An arginine projecting from a proline- and glycine-rich loop was the most distinctive residue of the site studied on the target, a DUF1579 domain-containing protein from Sphingomonas. Beside that loop lay a set of strands bearing charged, aromatic and aliphatic side chains. Nothing here was measured experimentally: both the structures and the effects on binding were predicted by computation.

Target sequence: MIRPTLRLALLPAALALAAAAHPPEIEQQLAFLAGDWTMAGKESQYRDNCTWFDDRSFIVCDTTDGRPGGHHSVAVLGWSKADGHFTYQQYDNSGRSRTERCYPNDRKGITCLGSLKTDEGFVETRSHIWPTPTGLGISQDRATNGGAFKEVGRVDYIRRR

Starting nanobody sequence: EVQLVESGGGLVQAGGSLRLSCAASGFLFDYTLSTWYRQAPGKEREWVAAINIGGETYYADSVKGRFTISRDNSKNTVYLQMNSLKPEDTAVYYCNVDENPYGPFEVEYWGQGTQVTVSS

Predicted structure:
């Protein structure tokens, strides 16, 4: 009768390991988003305050356009273990919500993929967010009804004072 | 792509009425904040009225009770009904539309403006 009780030689250090809160890769790939941002050219009007939540499990952004009737939303960007990618989820002050899939891009940022139904068909979107020397670059491409993607614009975030 | 065409300006006597129109073309019109601004000679551009995605309306104190903003989504058009006009309402009126379907990204459009002149 042999009881190899040994293999129980606990590896306390190994058990208290790297997976404690979440993979370090998530923090590294999302960290550039954390900040209290405004939009260049709209500093008195626009704010996007992005902070870590729940032991750095995900980023929560509180977005405000301060004009009367302006946009206000909360968005959550985090890693989906089940899907193997990041997700972006948003709810706004007009009762709208949306979910997009997001992937690292070649500018050390994230690109999120979405779609919209329209009266004339559908529009696919790619929203790119990446770090710049002065803050964040944000751009979107759109493809209508399966056509070619075309960039529709770009905005720049800078840190609020 | 959204294009804005303003109309309805002109010369009117004090106490009269005008209706401004801002016709927009674009597939995301229901995802917009639509705003009227005005600029009198020698003054800064002034916010006048807004209608948000949900159809809620907002007015500057100087026009509240006299102006009504409205929207017809089937025609992609925003209106500003201006009643009881005063010489102080004389300005170029501008339509502004923000297409913001996705939070951090915003596409803003401006019309070229329409002149409103109120004679005493």
């Amino acid at each position: 009768m042999i009881r190899p009780t040994l293999r129980l030689a606990l590896l306390p250090a190994a058990l208290a390991l790297a997976a404690a809160a979440h993979p370090p890769e998530i923090e590294q790939q999302l960290a550039f988003l954390a900040g209290d941002w405004t939009m260049a050219g709209k500093e008195s009007q626009y704010r996007d305050n992005c902070t870590w939540f729940d032991d750095r499990s995900f980023i929560v952004c509180d977005t405000t356009d301060g004009r009367p009737g302006g946009h206000h939303s909360v968005a959550v960007l985090g890693w989906s273990k089940a899907d193997g990618h990041f997700t972006y989820q948003q709810y706004d002050n007009s009762g709208r919500s949306r979910t997009e899939r997001c992937y690292p891009n070649d500018r050390k940022g994230i690109t999120c993929l979405g779609s919209l139904k329209t009266d004339e068909g559908f529009v696919e979107t790619r929203s790119h967010i990446w770090p710049t020397p002065t803050g964040l670059g944000i751009s979107q491409d759109r493809a209508t009804n399966g056509g070619a993607f075309k960039e529709v614009g770009r905005v720049d975030y800078i840190r609020r004072r | 792509e959204v294009q804005l065409v303003e109309s309805g300006g002109g010369l009117v006597q004090a106490g009269g009425s005008l209706r401004l129109s801002c016709a927009a073309s674009g597939f995301l019109f229901d995802y917009t904040l639509s705003t009227w601004y005005r600029q009198a000679p020698g003054k800064e551009r002034e916010w006048v009225a807004a209608i948000n995605i949900g159809g809620e309306t907002y007015y500057a104190d100087s026009v509240k009770g006299r102006f009504t903003i409205s929207r017809d989504n089937s025609k992609n058009t925003v209106y500003l009904q201006m009643n009881s006009l005063k010489p102080e309402d004389t300005a170029v009126y501008y339509c502004n539309v923000d297409e913001n379907p996705y939070g951090p990204f915003e596409v803003e459009y401006w019309g070229q403006g329409t002149q409103v002149t109120v004679s005493s």

Residues were numbered sequentially along each chain, without an antibody numbering scheme. At the outset, the arginine, target Arg67, formed a hydrogen bond with binder Asn96 and salt bridges with binder Asp98 and Glu106. The rest of CDR3 extended over the strands, while CDR2 lay near target Pro68, Gly69 and Ser94. This design was the initial running best, and each candidate was made from, and compared with, the running best of the time.

The first candidate, Y31Q/N52D/D98Q/E106D, had much weaker predicted binding. In CDR3, Gln98 exchanged a salt bridge to target Arg67 for hydrogen bonds, and the shorter Asp106 lost the bridges to target Lys42 and Arg67 while remaining near the like-charged Asp65. Binder Gln31 gained a hydrogen bond to target Arg96, but Asp52 drew away from target Gly69. Lost charge pairing was a plausible cause, although no single replacement could be blamed.

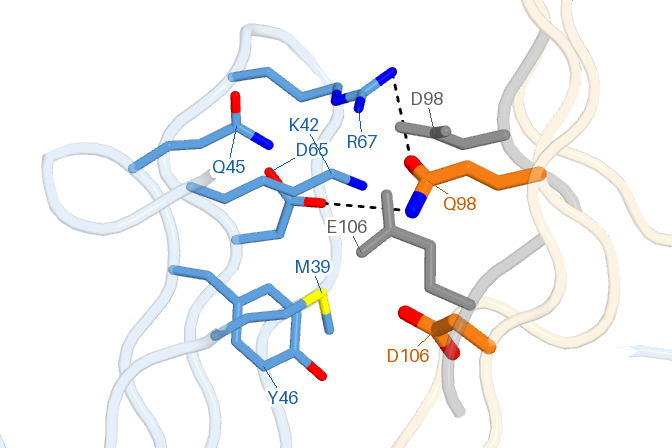
Replacements E106D and D98Q near target Lys42, Asp65 and Arg67, with old side chains in gray, new ones in orange and target residues in blue. Each close-up shows one of several predicted models, with close polar atoms joined by dashes; a bond that most other predictions lack is treated as absent in the text.

N52Y, in CDR2, made the nanobody far less likely to bind, by the model. Binder Asn52 had rested against target Gly69, and with tyrosine there the complex could not be modelled reliably. The ring may have been too large for such a close approach to the loop backbone.

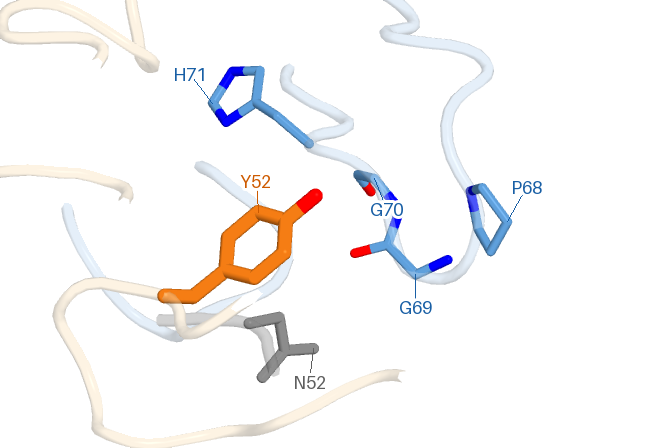
N52Y beside target Pro68, Gly69, Gly70 and His71.

With Y102K, predicted binding was essentially unchanged. In CDR3, Tyr102 had packed against target Arg98 and Leu116 and made a backbone hydrogen bond to Arg98, whereas lysine kept only the packing on Arg98. New hydrogen bonds from binder Tyr37 to target Arg67 and from the Gly103 backbone to target Tyr88 may have compensated. Tyrosine was retained.

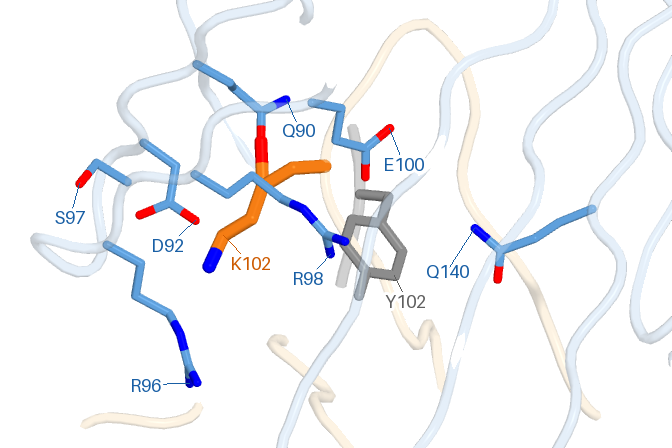
Y102K among target Arg96, Arg98, Glu100 and Gln140.

I53S likewise made no appreciable difference to predicted binding. Binder Ile53 had leaned on target Ser94 and Arg96, which the smaller serine scarcely reached. This CDR2 packing therefore appeared to contribute little, and the replacement was not kept.

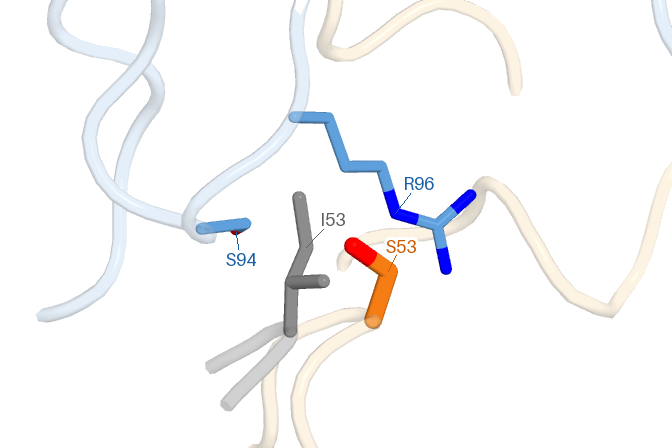
I53S next to target Ser94 and Arg96.

Predicted binding was reduced by E108Y. The glutamate, near the end of CDR3, had formed a salt bridge with target Lys42. Tyrosine instead packed against Lys42 and Arg67 and hydrogen-bonded to target Asp65, which suggested that these contacts did not make up for losing a negative charge near basic side chains.

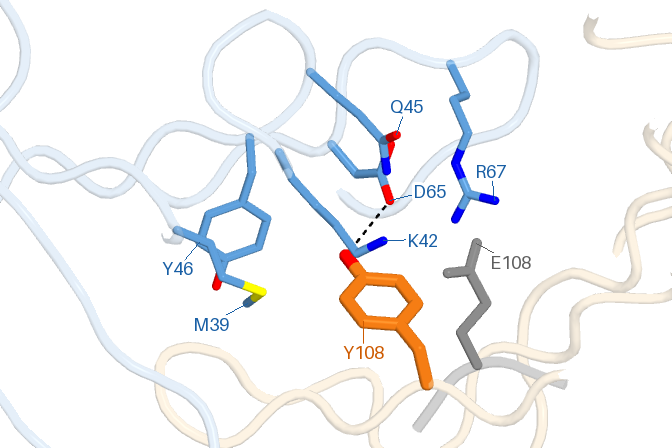
E108Y near target Lys42, Asp65 and Arg67.

The CDR3 combination D98T/E99K/G103S/F105Y was computed to be strongly unfavorable. No dependable binding arrangement emerged, so the new contacts could not be read. The replacements removed the acidic partners of target Arg67 and Arg142, put a positive charge where the latter had paired, and enlarged positions 103 and 105. Their separate effects were unresolved.

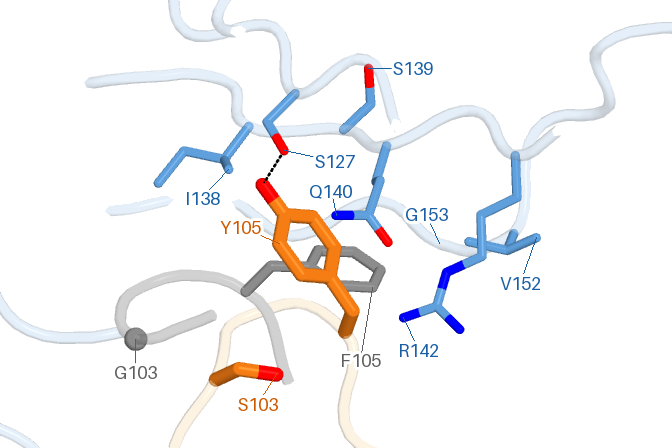
F105Y and G103S with target Ser139, Gln140, Val152 and Gly153.

For N52L, predicted binding was far weaker, and again the nanobody could not be placed with confidence. Leucine is close to asparagine in size, so bulk alone seemed an incomplete explanation at this position. Given that tyrosine and the aspartate-containing candidate had also fared badly, the spot beside target Gly69 appeared to suit a compact, neutral, polar side chain.

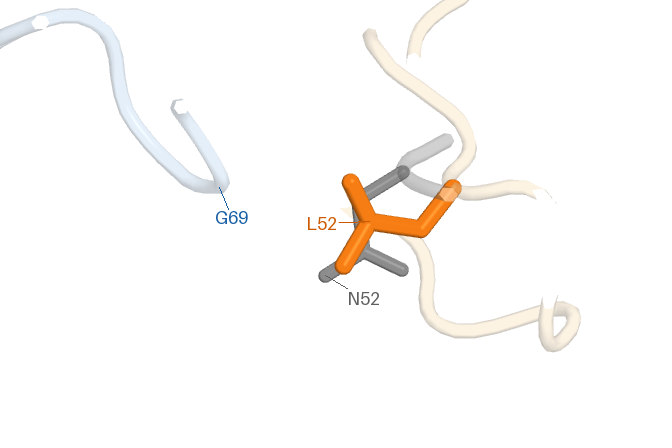
N52L opposite target Gly69.

P101L improved predicted binding. Like the proline it replaced in CDR3, leucine made a backbone hydrogen bond to target Arg98 and packed on Leu116, but it also reached target Arg142. Nearby, binder Pro104 came to rest against target Tyr88. A longer nonpolar side chain and a freer backbone may have let the loop settle more closely on the strands. This candidate became the running best.

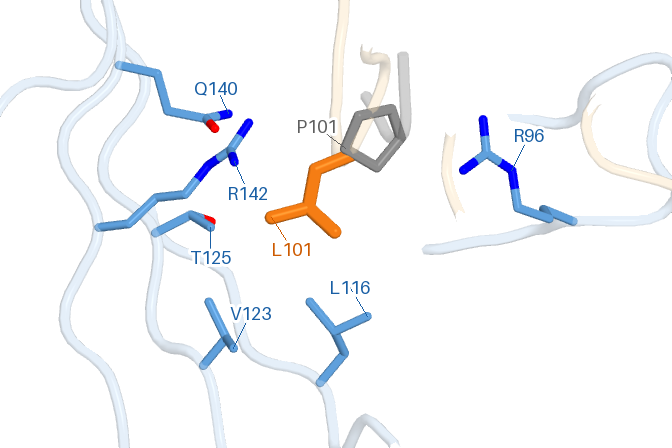
P101L among target Leu116, Gln140 and Arg142.

Y31Q/Y102F/F105L/E106H was more likely to bind, by the model, than the Leu101 design. In that design, binder Tyr102 had lain on target Arg98, Glu100, Leu116 and Thr125 and hydrogen-bonded to the Ser115 backbone. Phenylalanine, lacking the hydroxyl, moved into a more hydrophobic setting among target Tyr88, Cys112, Ser127 and Ile129, while still touching Glu100. Binder Leu105 kept most of the packing of Phe105 but traded target Val152 for Val155.

In the same candidate, His106 removed a negative charge from the vicinity of target Asp65 and packed on target Met39, Tyr46 and His71. Binder Gln31 exchanged packing on target Leu116 for a backbone hydrogen bond to Arg96, and the bridge from binder Glu99 to target Arg142 disappeared. Better nonpolar fit and less repulsion could both have helped, but the gain belonged to the set, which was carried forward whole.

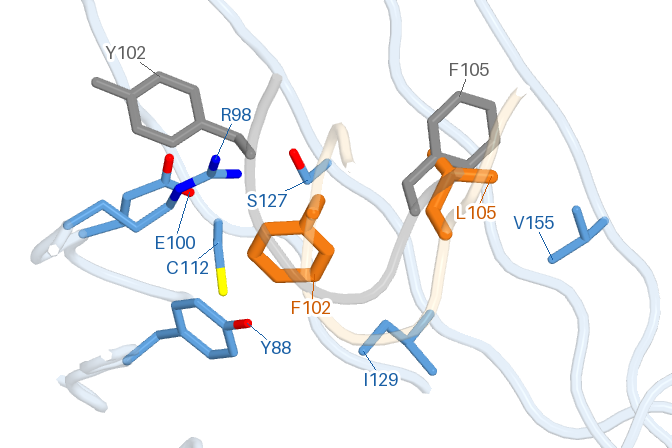
Y102F and F105L with target Tyr88, Cys112, Ile129 and Val155.

Predicted binding became much stronger with F29Y, in CDR1. Phenylalanine had packed against target Leu116, Thr118 and Arg142. Tyrosine kept the Thr118 contact and added a hydrogen bond to the backbone of target Asp119. A polar tip plausibly suited this boundary between strand and loop better than a wholly nonpolar ring, and the candidate became the running best.

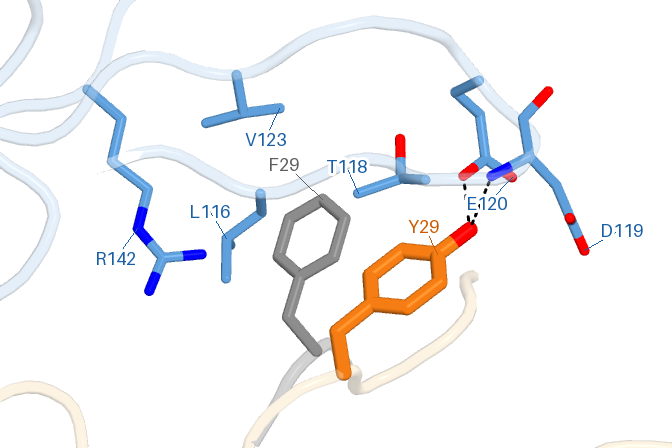
F29Y near target Leu116, Thr118, Asp119 and Arg142.

Y29R/Y58R/N96R/H106R greatly reduced predicted binding. Binder Arg29 paired with target Glu100 but lay close to target Arg98, and binder Arg96 faced target Arg67 where asparagine had made a hydrogen bond. Binder Arg58 largely lost the packing on target Pro68 and Gly69, while Arg106 held target His71 but not Tyr46. Repulsion from an arginine-rich surface was a likely contributor, though the replacements were not separated.

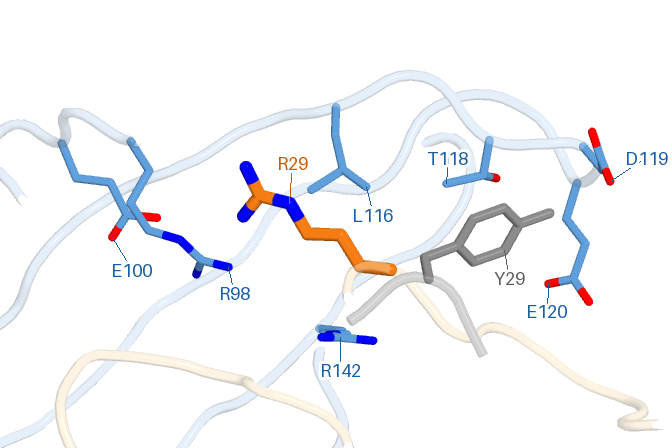
Y29R with target Arg98, Glu100, Leu116 and Asp119.

G103Y was computed to be highly unfavorable. Tyrosine preserved the backbone hydrogen bond that this CDR3 glycine had made to target Tyr88, and added packing on target Asp48, Cys50, Cys61, Ala75 and Tyr88. Elsewhere, however, binder Tyr29 lost its bond to target Asp119, Asp30 its bridge to target Arg142, and Asn100 its bond to target Gln90. Accommodating the ring seemed to have shifted the wider interface.

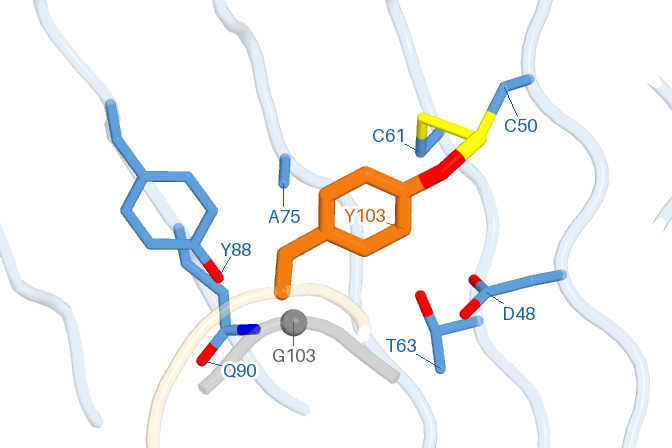
G103Y among target Asp48, Cys50, Cys61, Ala75 and Tyr88.

The reversion L105F gave weaker predicted binding. Phenylalanine regained target Val152 and gave up Val155, and binder Tyr29, Asp30 and Asn100 lost the same polar contacts as with G103Y. In this background, the smaller, branched leucine appeared to fit the strands around target Ile138 better, and it was retained.

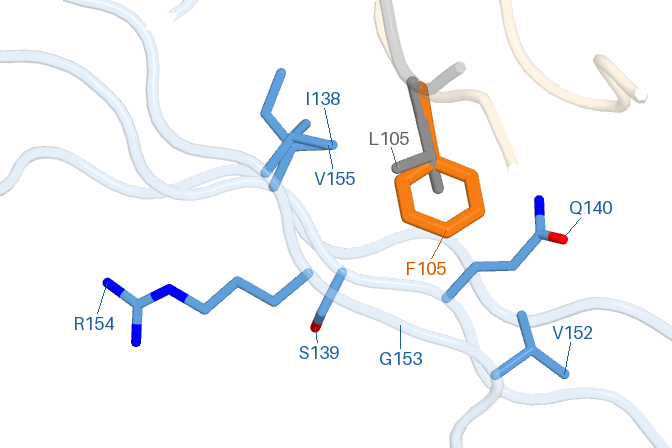
L105F against target Ile138, Val152, Gly153 and Val155.

By the model, Y29S/I53S/G103R/H106T was much less likely to bind. Binder Ser29 no longer reached target Thr118 or Asp119, and Asp30 lost its bridges to target Arg98 and Arg142. Binder Ser53 and Thr106 replaced packing with hydrogen bonds to target Ser94 and Tyr46, respectively, and Arg103 paired with target Asp48. These new polar contacts did not rescue the combination. The result agreed with a preference for glycine at position 103 without isolating it.

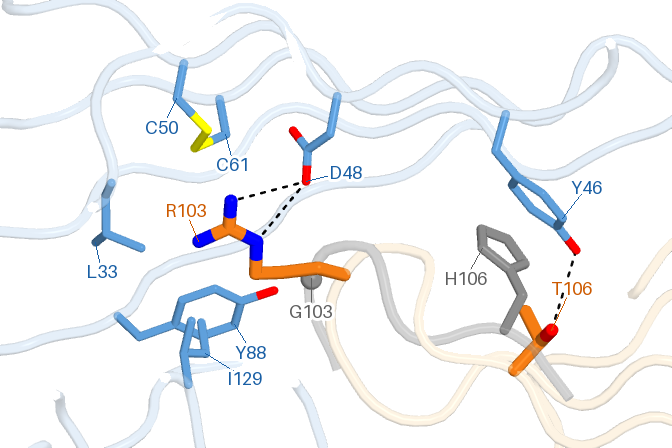
G103R and H106T near target Tyr46, Asp48, Cys61 and Tyr88.

Y29K left predicted binding about the same. Lysine gave up the tyrosine's contacts with target Thr118 and Asp119 and packed on Leu116, while binder Phe27 took over at Thr118. The hydrogen bond to Asp119 was thus apparently dispensable, and could not by itself explain the earlier gain from F29Y. A long side chain with a polar end may have been the useful shared feature. Tyr29 stayed in the running best.

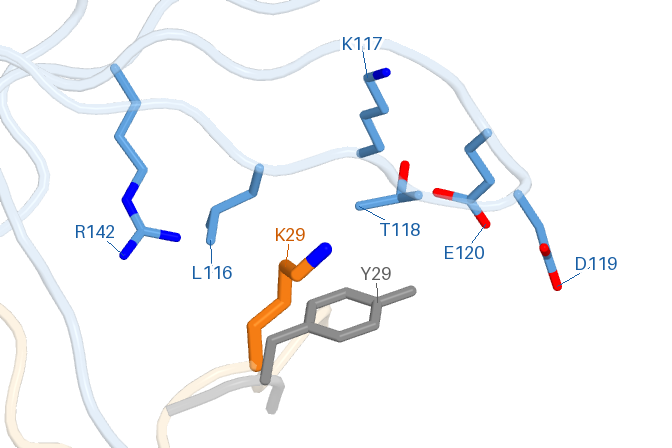
Y29K beside target Leu116, Thr118 and Asp119.

Predicted binding was sharply reduced by L33G. This CDR1 leucine had packed against target Arg67 and Gly69, whereas glycine made no lasting contact. The rest of CDR1 rearranged, with Tyr29 leaving target Thr118 and Asp119 and Asp30 losing its bridge to target Arg98. Leucine probably both covered the target loop and helped hold CDR1 in position.

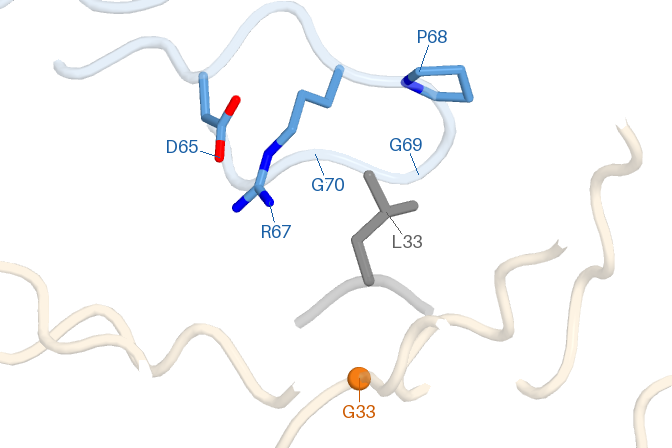
L33G next to target Arg67, Pro68 and Gly69.

G54S was computed to be neutral. At this CDR2 position, glycine and serine alike only grazed target Ser94, consistent with a peripheral location that tolerated a small side chain. The running best was left as it stood.

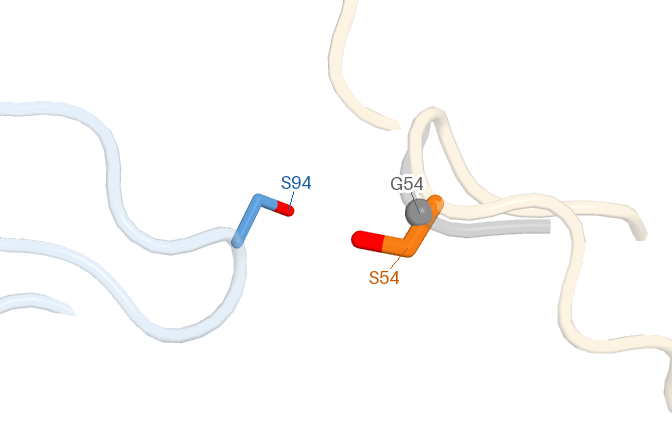
G54S near target Ser94.

The best design overall was the one obtained with F29Y, and it carried F29Y/Y31Q/P101L/Y102F/F105L/E106H relative to the start. Its interface was modelled with confidence, and its predicted binding was much stronger than that of the starting nanobody.

Final nanobody sequence: EVQLVESGGGLVQAGGSLRLSCAASGFLYDQTLSTWYRQAPGKEREWVAAINIGGETYYADSVKGRFTISRDNSKNTVYLQMNSLKPEDTAVYYCNVDENLFGPLHVEYWGQGTQVTVSS

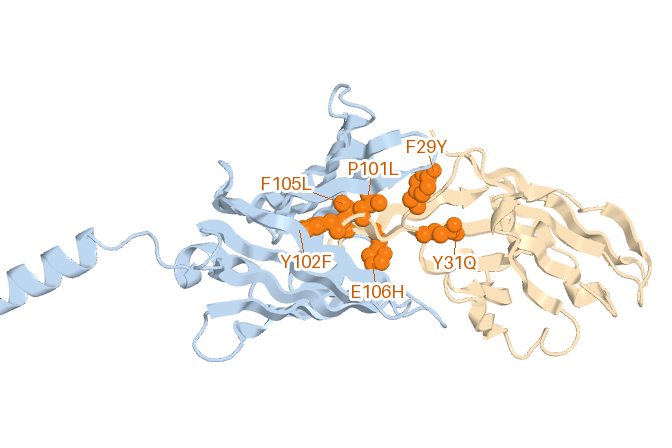
The whole final complex, with the target in pale blue, the binder in pale orange and side chains that differ from the start as orange spheres.

Taken together, the predictions favored a CDR3 that laid nonpolar side chains on the target strands: leucine at 101, phenylalanine at 102 near target Tyr88 and Ile129, and leucine at 105 near target Ile138 and Val155, with glycine kept at 103. Support for Leu101, Gly103 and Leu105 came from single replacements, whereas Phe102, His106 and Gln31 were favored only as part of a set. In CDR1, position 29 was best served by tyrosine, with lysine comparable, and Asp30 paired with target Arg98 and Arg142.

At the target's Arg67 loop, the predictions favored leucine at binder position 33 and asparagine at 52, with acidic residues at 98 and 108 to meet target Arg67 and Lys42. Positions 53 and 54 tolerated serine. The changes to avoid, by the model, were a bulky residue at 103, a hydrophobic or aromatic one at 52, loss of the side chain at 33 or the charge at 108, and clusters of added arginines facing this already basic site.